The target was a VWA domain-containing protein from Rhodococcus: MSDHKLQRVRLLNPRVIGHGQPISTTTDRNQRAATFVLGEAGSCPDRSSLTIIIADDSASITAQSGHDPLAQRYSEAKRAIDHIGRSCNCRQEFVAIIHFDQPSPLDVPPQRLHRRGRLRLRSGLRSTGARGSSDLSPALDKAERLAKQFRAFDIGVVVMTDFLLTDRDPPEVMGRLISFKGHVHAVALNAEPPQILKNAPHVSISTITQNSEPGATARAVFESMTVNRALATVHHDQEQ

The starting binder was a nanobody, numbered here sequentially rather than by an antibody scheme: EVQLVESGGGLVQAGGSLRLSCVASGITIDDDIMAWYRQPPGNERDWVATIYDRDTTYADSVKGRFTVSRDNAKNTLYLQMNSLEPEDTATYYCWDSEDNIWGQGTLVTVSS

This is the structural model for those sequences.
């Protein structure tokens, strides 16, 4: 919609009305959940970093009981990305989005956190509403290829899923995740993390339920993105 | 219009060298993450090399033989390919991560 502001050609176009704004309605939910504080992003790291967000859009997460208990997960991920992008002029932070459904039109290749890159990331942090694969392996394959491509960077992966996987061999896929070369943060959505993850001391785990405080997902993403930053802090005590 | 246009492909004997160019128009590639990919006949597109600022990374199969570089004054990305092997036969694509655009590719054929 390049420079059209209002259409007035009436004759034949009964459909010329303020268009292209359905995307803006998703940002209103960010406003509703904005009662949380993320903390200090700290100093820019010496090495570039890439955080790969792997997002599960399966029916077990998006459609159960007529309620998405995690309706805020994407808006919160957007908030964490925006917070870091506004908190420093570091040109060394990159984020990519990979969805369980592969291939996905919502996947976003590595982006810098300047304004343009954040807009692209935000466009990919939503559900297609179409497929709902629960196979982790295709997304993990893509993440491993990105990690190899960007091995000069400090790599991290944030997997947001209920871990009710339908892969052919779920224990093998979980082993691949645990052995991922880089920082691993498992964000269990409304489910107990599998025991194999709890037994892996190098894996960060967050569990997000309907009873979680607003900002729990944003905090998990923020922690993962700042794991290699000096002076980064997570504010969760009496401070503002 | 934003475009990436590859050139420099052709037929070369094993052991030979080629230099590929990727000229960008409609964008400035100074600090962008850029990469070369290749697609062997009948196969999927494979990553070859990535450059960001001064940092470069290479696929294991090309490390030591290929060098990626960038000339910001000419808005051009290069791939210097030495010690070419028949397995290097592919269509080579230039990619800009941040704008998520691809060139149309240039064919490299390495004969034994």
């Amino acid at each position: 919609m390049s420079d059209h502001k209002l259409q007035r050609v009436r004759l034949l176009n009964p459909r010329v009305i303020g268009h292209g704004q359905p995307i803006s309605t998703t940002t209103d939910r960010n406003q509703r959940a904005a009662t949380f504080v993320l903390g200090e992003a700290g100093s820019c790291p010496d090495r570039s970093s890439l955080t790969i967000i792997i997002a599960d859009d399966s029916a077990s997460i998006t459609a159960q009981s007529g309620h998405d208990p995690l309706a805020q997960r994407y808006s919160e991920a957007k908030r964490a990305i925006d917070h870091i992008g506004r908190s420093c002029n570091c040109r060394q932070e990159f984020v990519a989005i990979i969805h369980f459904d592969q291939p996905s039109p919502l996947d976003v290749p590595p982006q810098r956190l300047h304004r343009r890159g954040r807009l692209r990331l935000r466009s990919g942090l939503r559900s297609t509403g179409a497929r709902g694969s629960s196979d982790l392996s295709p997304a993990l394959d893509k993440a491993e290829r990105l990690a190899k491509q960007f091995r000069a960077f400090d790599i991290g992966v944030v997997v947001m899923t209920d871990f009710l996987l339908t892969d052919r061999d779920p224990p093998e896929v979980m082993g691949r995740l645990i052995s991922f070369k880089g920082h691993v943060h498992a964000v269990a959505l409304n489910a107990e993390p599998p025991q194999i993850l709890k037994n892996a001391p190098h894996v960060s785990i967050s569990t997000i339920t309907q009873n979680s405080e607003p900002g729990a997902t944003a905090r998990a993403v923020f922690e993962s993105m700042t794991v290699n930053r000096a002076l980064a802090t997570v504010h969760h005590d009496q401070e503002q | 219009e934003v475009q990436l246009v590859e050139s420099g492909g052709g037929l070369v004997q094993a052991g030979g060298s080629l230099r590929l160019s990727c000229v960008a128009s409609g964008i400035t590639i100074d600090d962008d993450i850029m990469a070369w990919y290749r697609q062997p006949p009948g196969n999927e597109r494979d990553w070859v090399a990535t450059i960001y600022d001064r940092d470069t990374t290479y696929a294991d199969s090309v490390k030591g033989r290929f060098t990626v570089s960038r000339d910001n004054a000419k808005n051009t990305l290069y791939l210097q390919m030495n010690s070419l092997e028949p397995e290097d036969t592919a269509t080579y694509y230039c990619w800009d991560s941040e704008d998520n655009i691809w060139g149309q590719g240039t064919l490299v054929t390495v004969s034994s």

The target site combined a nonpolar patch (Phe94, Pro109, Pro110, Phe150 and Phe153) with polar Gln149 and many positive side chains, including Arg91, Arg112, Arg120 and Arg151. All structures and binding effects below were computed, not measured, and may be mistaken.

The first mutant carried Glu98Asp, in the binder's CDR3 loop. Glu98 had formed a salt bridge with target Arg112, a hydrogen bond to His114 and a backbone hydrogen bond to Arg120. The Glu98Asp form was predicted to grip the target less tightly than the parent sequence, meaning the best design so far. It had no reliable modelled pose, but aspartate keeps the charge while being one carbon shorter, so reach may have mattered.

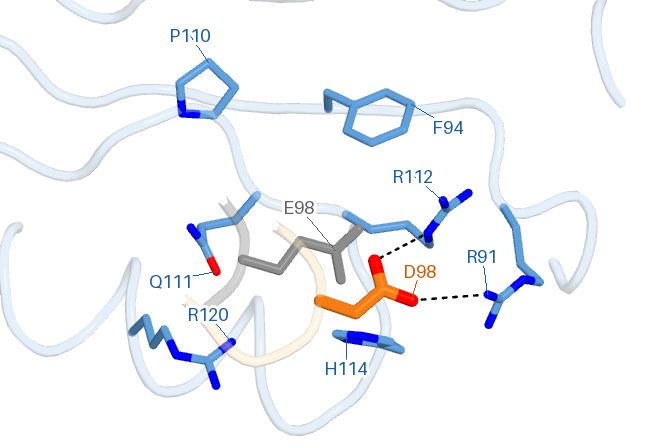
Glu98Asp near target Arg112, His114 and Arg120, with the old side chain gray, the new one orange and target residues blue. The close-ups each come from a single predicted structure, whose polar contacts are dashed; the text follows the consensus of the predictions, so the two can differ.

Next came Ile33Val in CDR1 and Tyr52Leu in CDR2. Ile33 had rested against target Phe94 and Phe150, while Tyr52 met Phe94 and Phe153 and hydrogen-bonded to the Arg91 backbone. Following these replacements, the complex showed impaired binding in the prediction. The new contacts were uncertain, though the smaller side chains may have covered the phenylalanines less well.

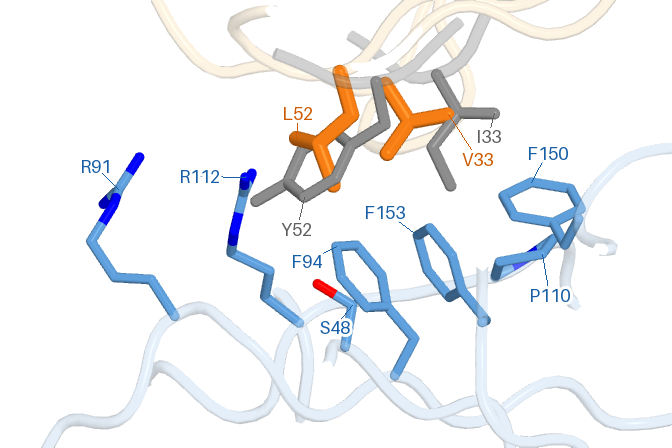
Tyr52Leu and Ile33Val beside target Phe94, Phe150 and Phe153.

Another mutant paired Tyr52Gln with Asp31Pro, removing that same ring along with a CDR1 salt bridge to target Arg91 and a backbone hydrogen bond to Arg112. The binder ended up with about the same predicted binding, and the parent sequence stayed. Pro31 lay against target Arg91 and Arg112, while Gln52 still touched Phe94 and Phe153 and hydrogen-bonded to Ser48. These contacts may have offset the losses.

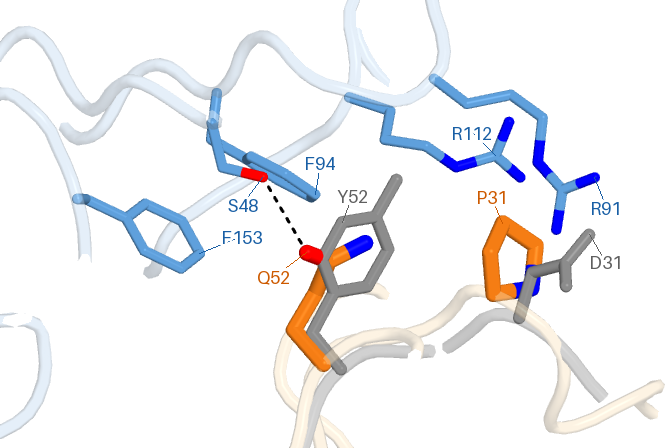
Tyr52Gln and Asp31Pro with target Ser48, Arg91, Phe94 and Arg112.

Ile33Val and Glu98Asp were then combined with Thr57Ser, at a CDR2 residue that had hydrogen-bonded to the backbone of target Gln149. Applied to the parent sequence, the trio was predicted to disfavor binding. No dependable structure emerged, but Glu98Asp had already been costly alone and could account for the decline.

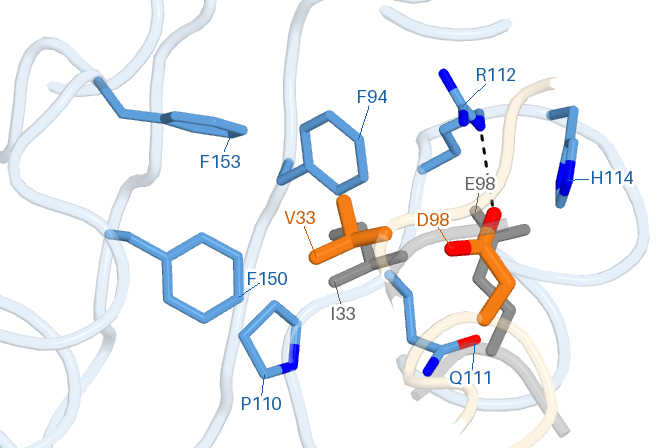
Glu98Asp and Ile33Val with target Phe94, Arg112 and Phe150.

Ile33Val appeared again with Ser97Gly and Glu98Pro. Next to Glu98's salt bridge, binder Ser97 had hydrogen-bonded to the backbone of target Pro110 and, through its own backbone, to Gln111. This form was expected to hold the target less tightly. Its placement was unclear, but proline removes both a charge and a backbone NH here, and a neighboring glycine could have loosened the loop.

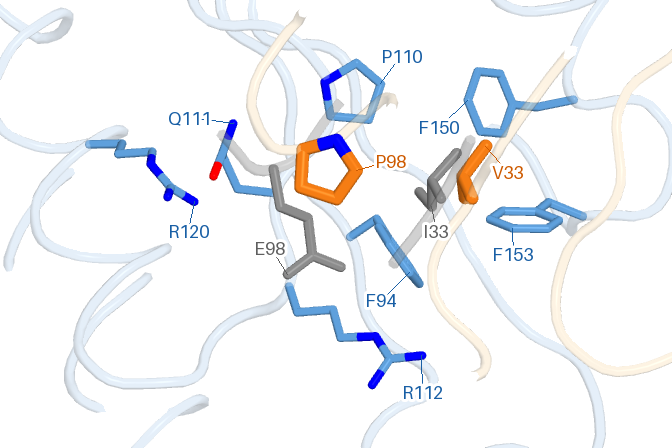
Glu98Pro and Ile33Val near target Phe94, Gln111 and Arg112.

The next set was Ile33Lys, Glu98Tyr and Asp99Glu. Ile33 had faced the target's phenylalanines and Glu98 its Arg112, while Asp99 formed salt bridges with Arg116 and Arg120. After these replacements, the complex showed severely impaired binding in the calculation. It could not be modelled with confidence. Putting a charge against nonpolar rings and taking an acid away from the arginines were both plausible causes.

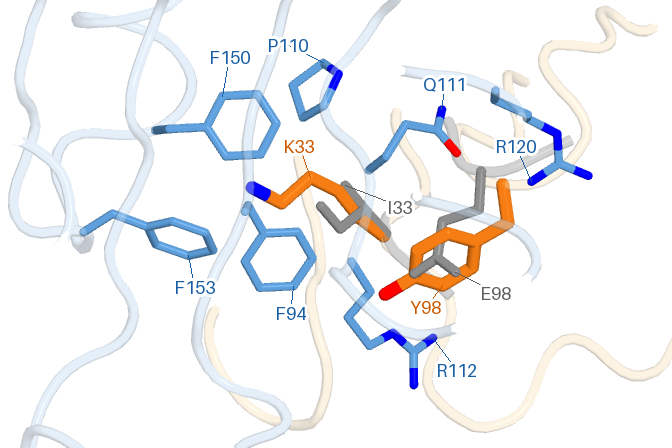
Glu98Tyr and Ile33Lys laid onto the parent's pose, near target Phe94, Arg112 and Phe150.

Ile33Val was also tried with Thr57Asn and Asn100Asp. Thr57 had bonded to the target's Gln149 backbone, and Asn100 had leaned on Pro109. As modelled, the binder ended up binding about as well as before, and the set was not kept. Val33 and Asp100 retained their predecessors' partners, while Asn57 added hydrogen bonds to target Arg151 and the Lys148 backbone. Binder Thr50 lost touch with target Phe150, so gains and losses may have cancelled.

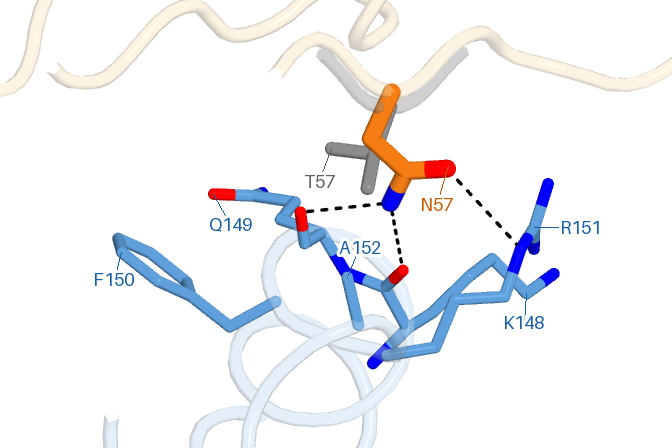
Thr57Asn beside target Lys148, Gln149 and Arg151.

Ser97Met, on its own, replaced the serine that bonded to target Pro110 and Gln111. It was computed to be binding-neutral, leaving the parent sequence in place. Met97 settled against target Pro110 and Phe150, while binder Thr50 again lost its Phe150 contact. Trading hydrogen bonds for nonpolar contact apparently came out even.

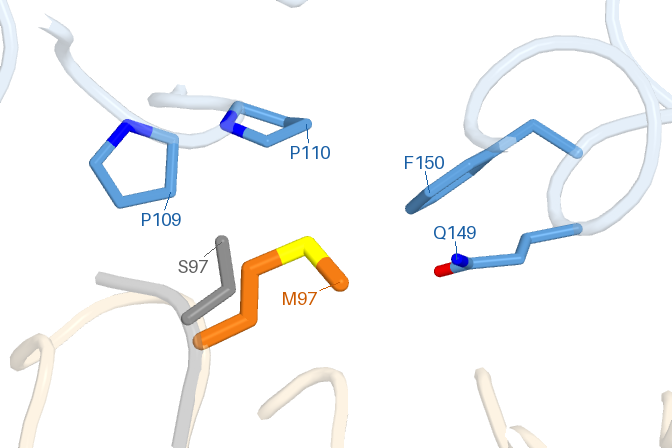
Ser97Met with target Pro110 and Phe150.

Tyr52Arg and Glu98Arg changed the binder's partners for target Phe94 and Phe153 and for Arg112, respectively. The double-arginine form was predicted to grip far less tightly. There was no trustworthy pose to inspect, but Arg98 would probably be repelled by the target's arginines, and Arg52 would bring charge to a nonpolar surface.

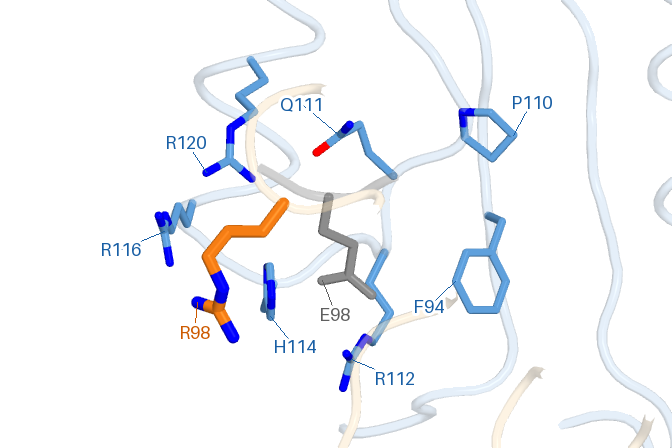
Glu98Arg laid onto the parent's pose, near target Arg112, Arg116 and Arg120.

Asp31Tyr, Asp32Gln and Ser97Phe came together. The two aspartates had formed salt bridges with target Arg91 and Arg112, respectively, and the serine had bonded to Pro110 and Gln111. Following these replacements, the complex showed improved predicted binding, and the mutant became the parent sequence.

Tyr31 and Gln32 held the same arginines through hydrogen bonds, Phe97 lay against target Pro110 and Phe150, and binder Glu98 gained a hydrogen bond to the Arg112 backbone. A rigid ring may have suited the nonpolar patch better than flexible methionine, although no replacement could be credited separately.

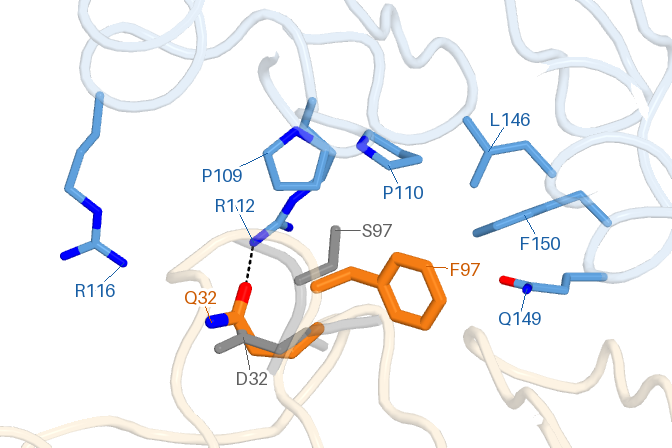
Ser97Phe and Asp32Gln with target Pro110, Arg112 and Phe150.

The new parent received Tyr31Asp, Gln32His and Glu98Asp. Tyr31 had engaged target Arg91, and both other residues had bonded to Arg112. The binder ended up binding far worse in the prediction. Asp31 and Asp98 made salt bridges, but His32 only grazed target Arg112. Elsewhere, binder Asp99 lost its salt bridge to Arg120, and Thr50 and Tyr52 lost contact with target Phe150 and Phe94, though Ile33 gained Phe153. The shorter acid may have kept its partner by shifting the binder, with histidine perhaps adding to the cost.

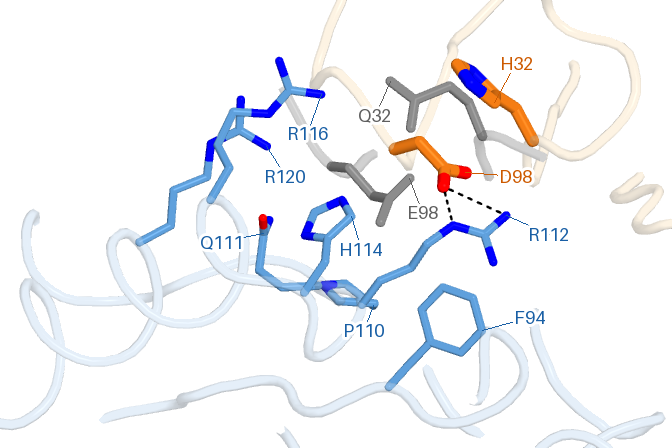
Glu98Asp and Gln32His near target Arg112 and Arg120.

Tyr31Asp was then paired with Asp30Ser. Tyr31 had lain along target Arg91, whereas Asp30 had no lasting target contact. Applied to the parent sequence, the pair was predicted to favor binding, and both were carried forward. Asp31 recovered its salt bridge to target Arg91 and its backbone hydrogen bond to Arg112, while Ser30 just brushed Arg91. The restored charge pair was a plausible contributor, but its effect was not isolated.

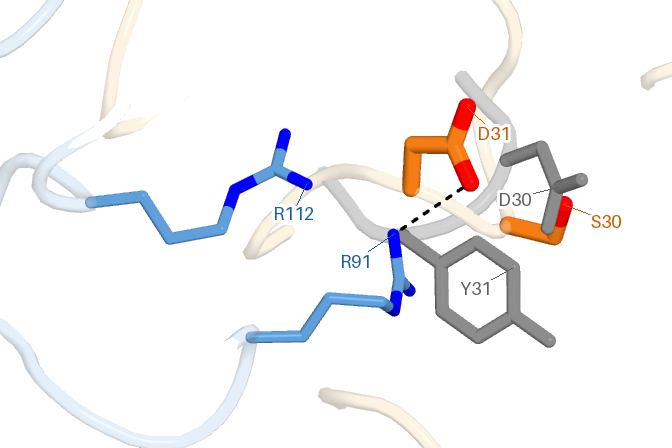
Tyr31Asp and Asp30Ser with target Arg91 and Arg112.

Thr57Leu and Phe97Tyr followed. Thr57 had touched target Arg151 and bonded to the Gln149 backbone, and Phe97 had sat against Pro110 and Phe150. This form was expected to grip the target much less tightly. Its contacts could not be established. Leucine is bulkier than threonine and lacks its hydroxyl, while tyrosine adds a hydroxyl in nonpolar surroundings, so either could have been responsible.

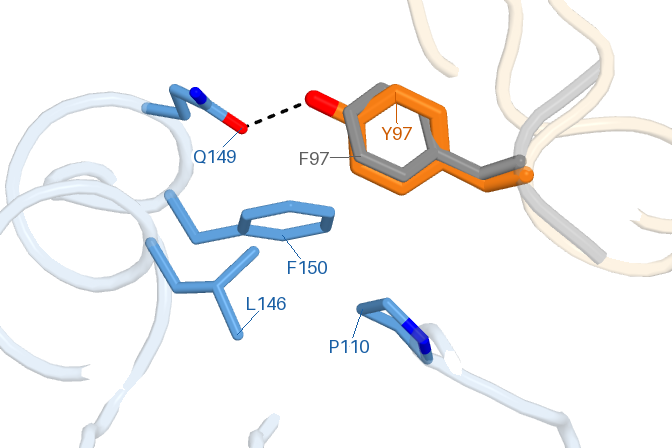
Phe97Tyr beside target Pro110, Leu146 and Phe150.

Thr56Ile changed a CDR2 residue that had no persistent contact with the target. With this replacement, the complex showed improved computed binding, and it was kept. Ile56 made no stable contact either, and neighboring Thr57 lost its hydrogen bond to target Gln149, so the contacts did not explain the gain.

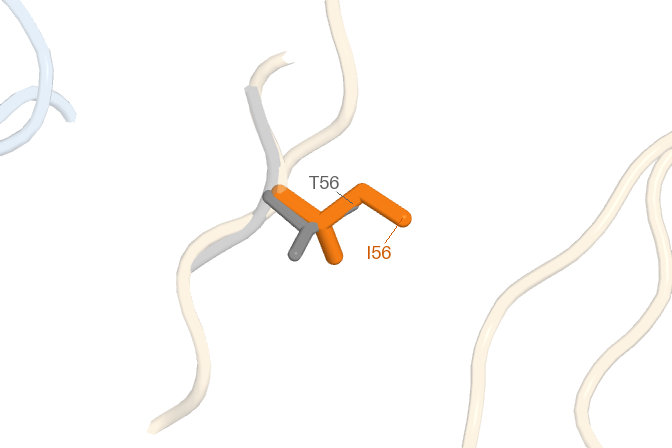
Thr56Ile, with no target residue close enough to be drawn.

That mutant was the best overall, carrying Asp30Ser, Asp32Gln, Thr56Ile and Ser97Phe. It was predicted to bind far better than the start, with moderate confidence in its modelled interface. Its sequence was: EVQLVESGGGLVQAGGSLRLSCVASGITISDQIMAWYRQPPGNERDWVATIYDRDITYADSVKGRFTVSRDNAKNTLYLQMNSLEPEDTATYYCWDFEDNIWGQGTLVTVSS

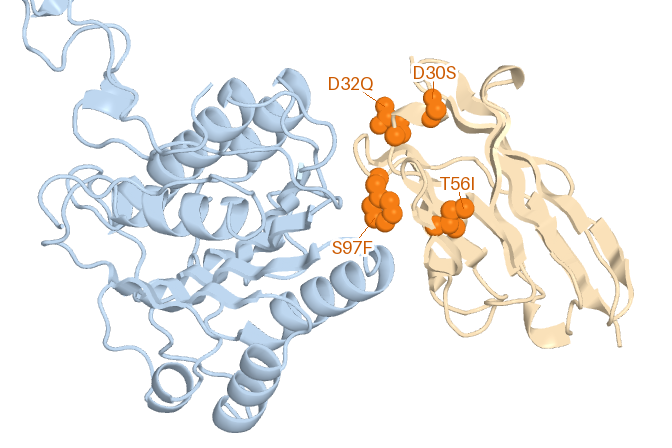
The final complex, with the target pale blue, the binder pale orange and side chains that differ from the start as orange spheres.

Taken together, the predictions favored acids facing the target's arginines and nonpolar side chains covering its phenylalanines. Binder Asp31, Glu98 and Asp99 paired with target Arg91, Arg112 and Arg120, respectively. Glutamate at 98 had the strongest support, since every mutant that replaced it fared worse, including the lone change to aspartate. Binder Ile33, Tyr52 and Phe97 covered the patch of Phe94, Phe150 and Phe153, with Val33, Gln52 and Met97 tolerated in some backgrounds. Framework Tyr37 and Trp47 and the CDR2 loop held the target from Lys148 to Ala152. Within that loop, a small polar residue such as threonine or asparagine suited position 57, and isoleucine was preferred to threonine at 56.

Besides shortening Glu98, the changes to avoid were positive charge at binder positions 33, 52 or 98, histidine at 32, leucine at 52 or 57, and tyrosine at 97, though each of these warnings came from a mutant with more than one replacement.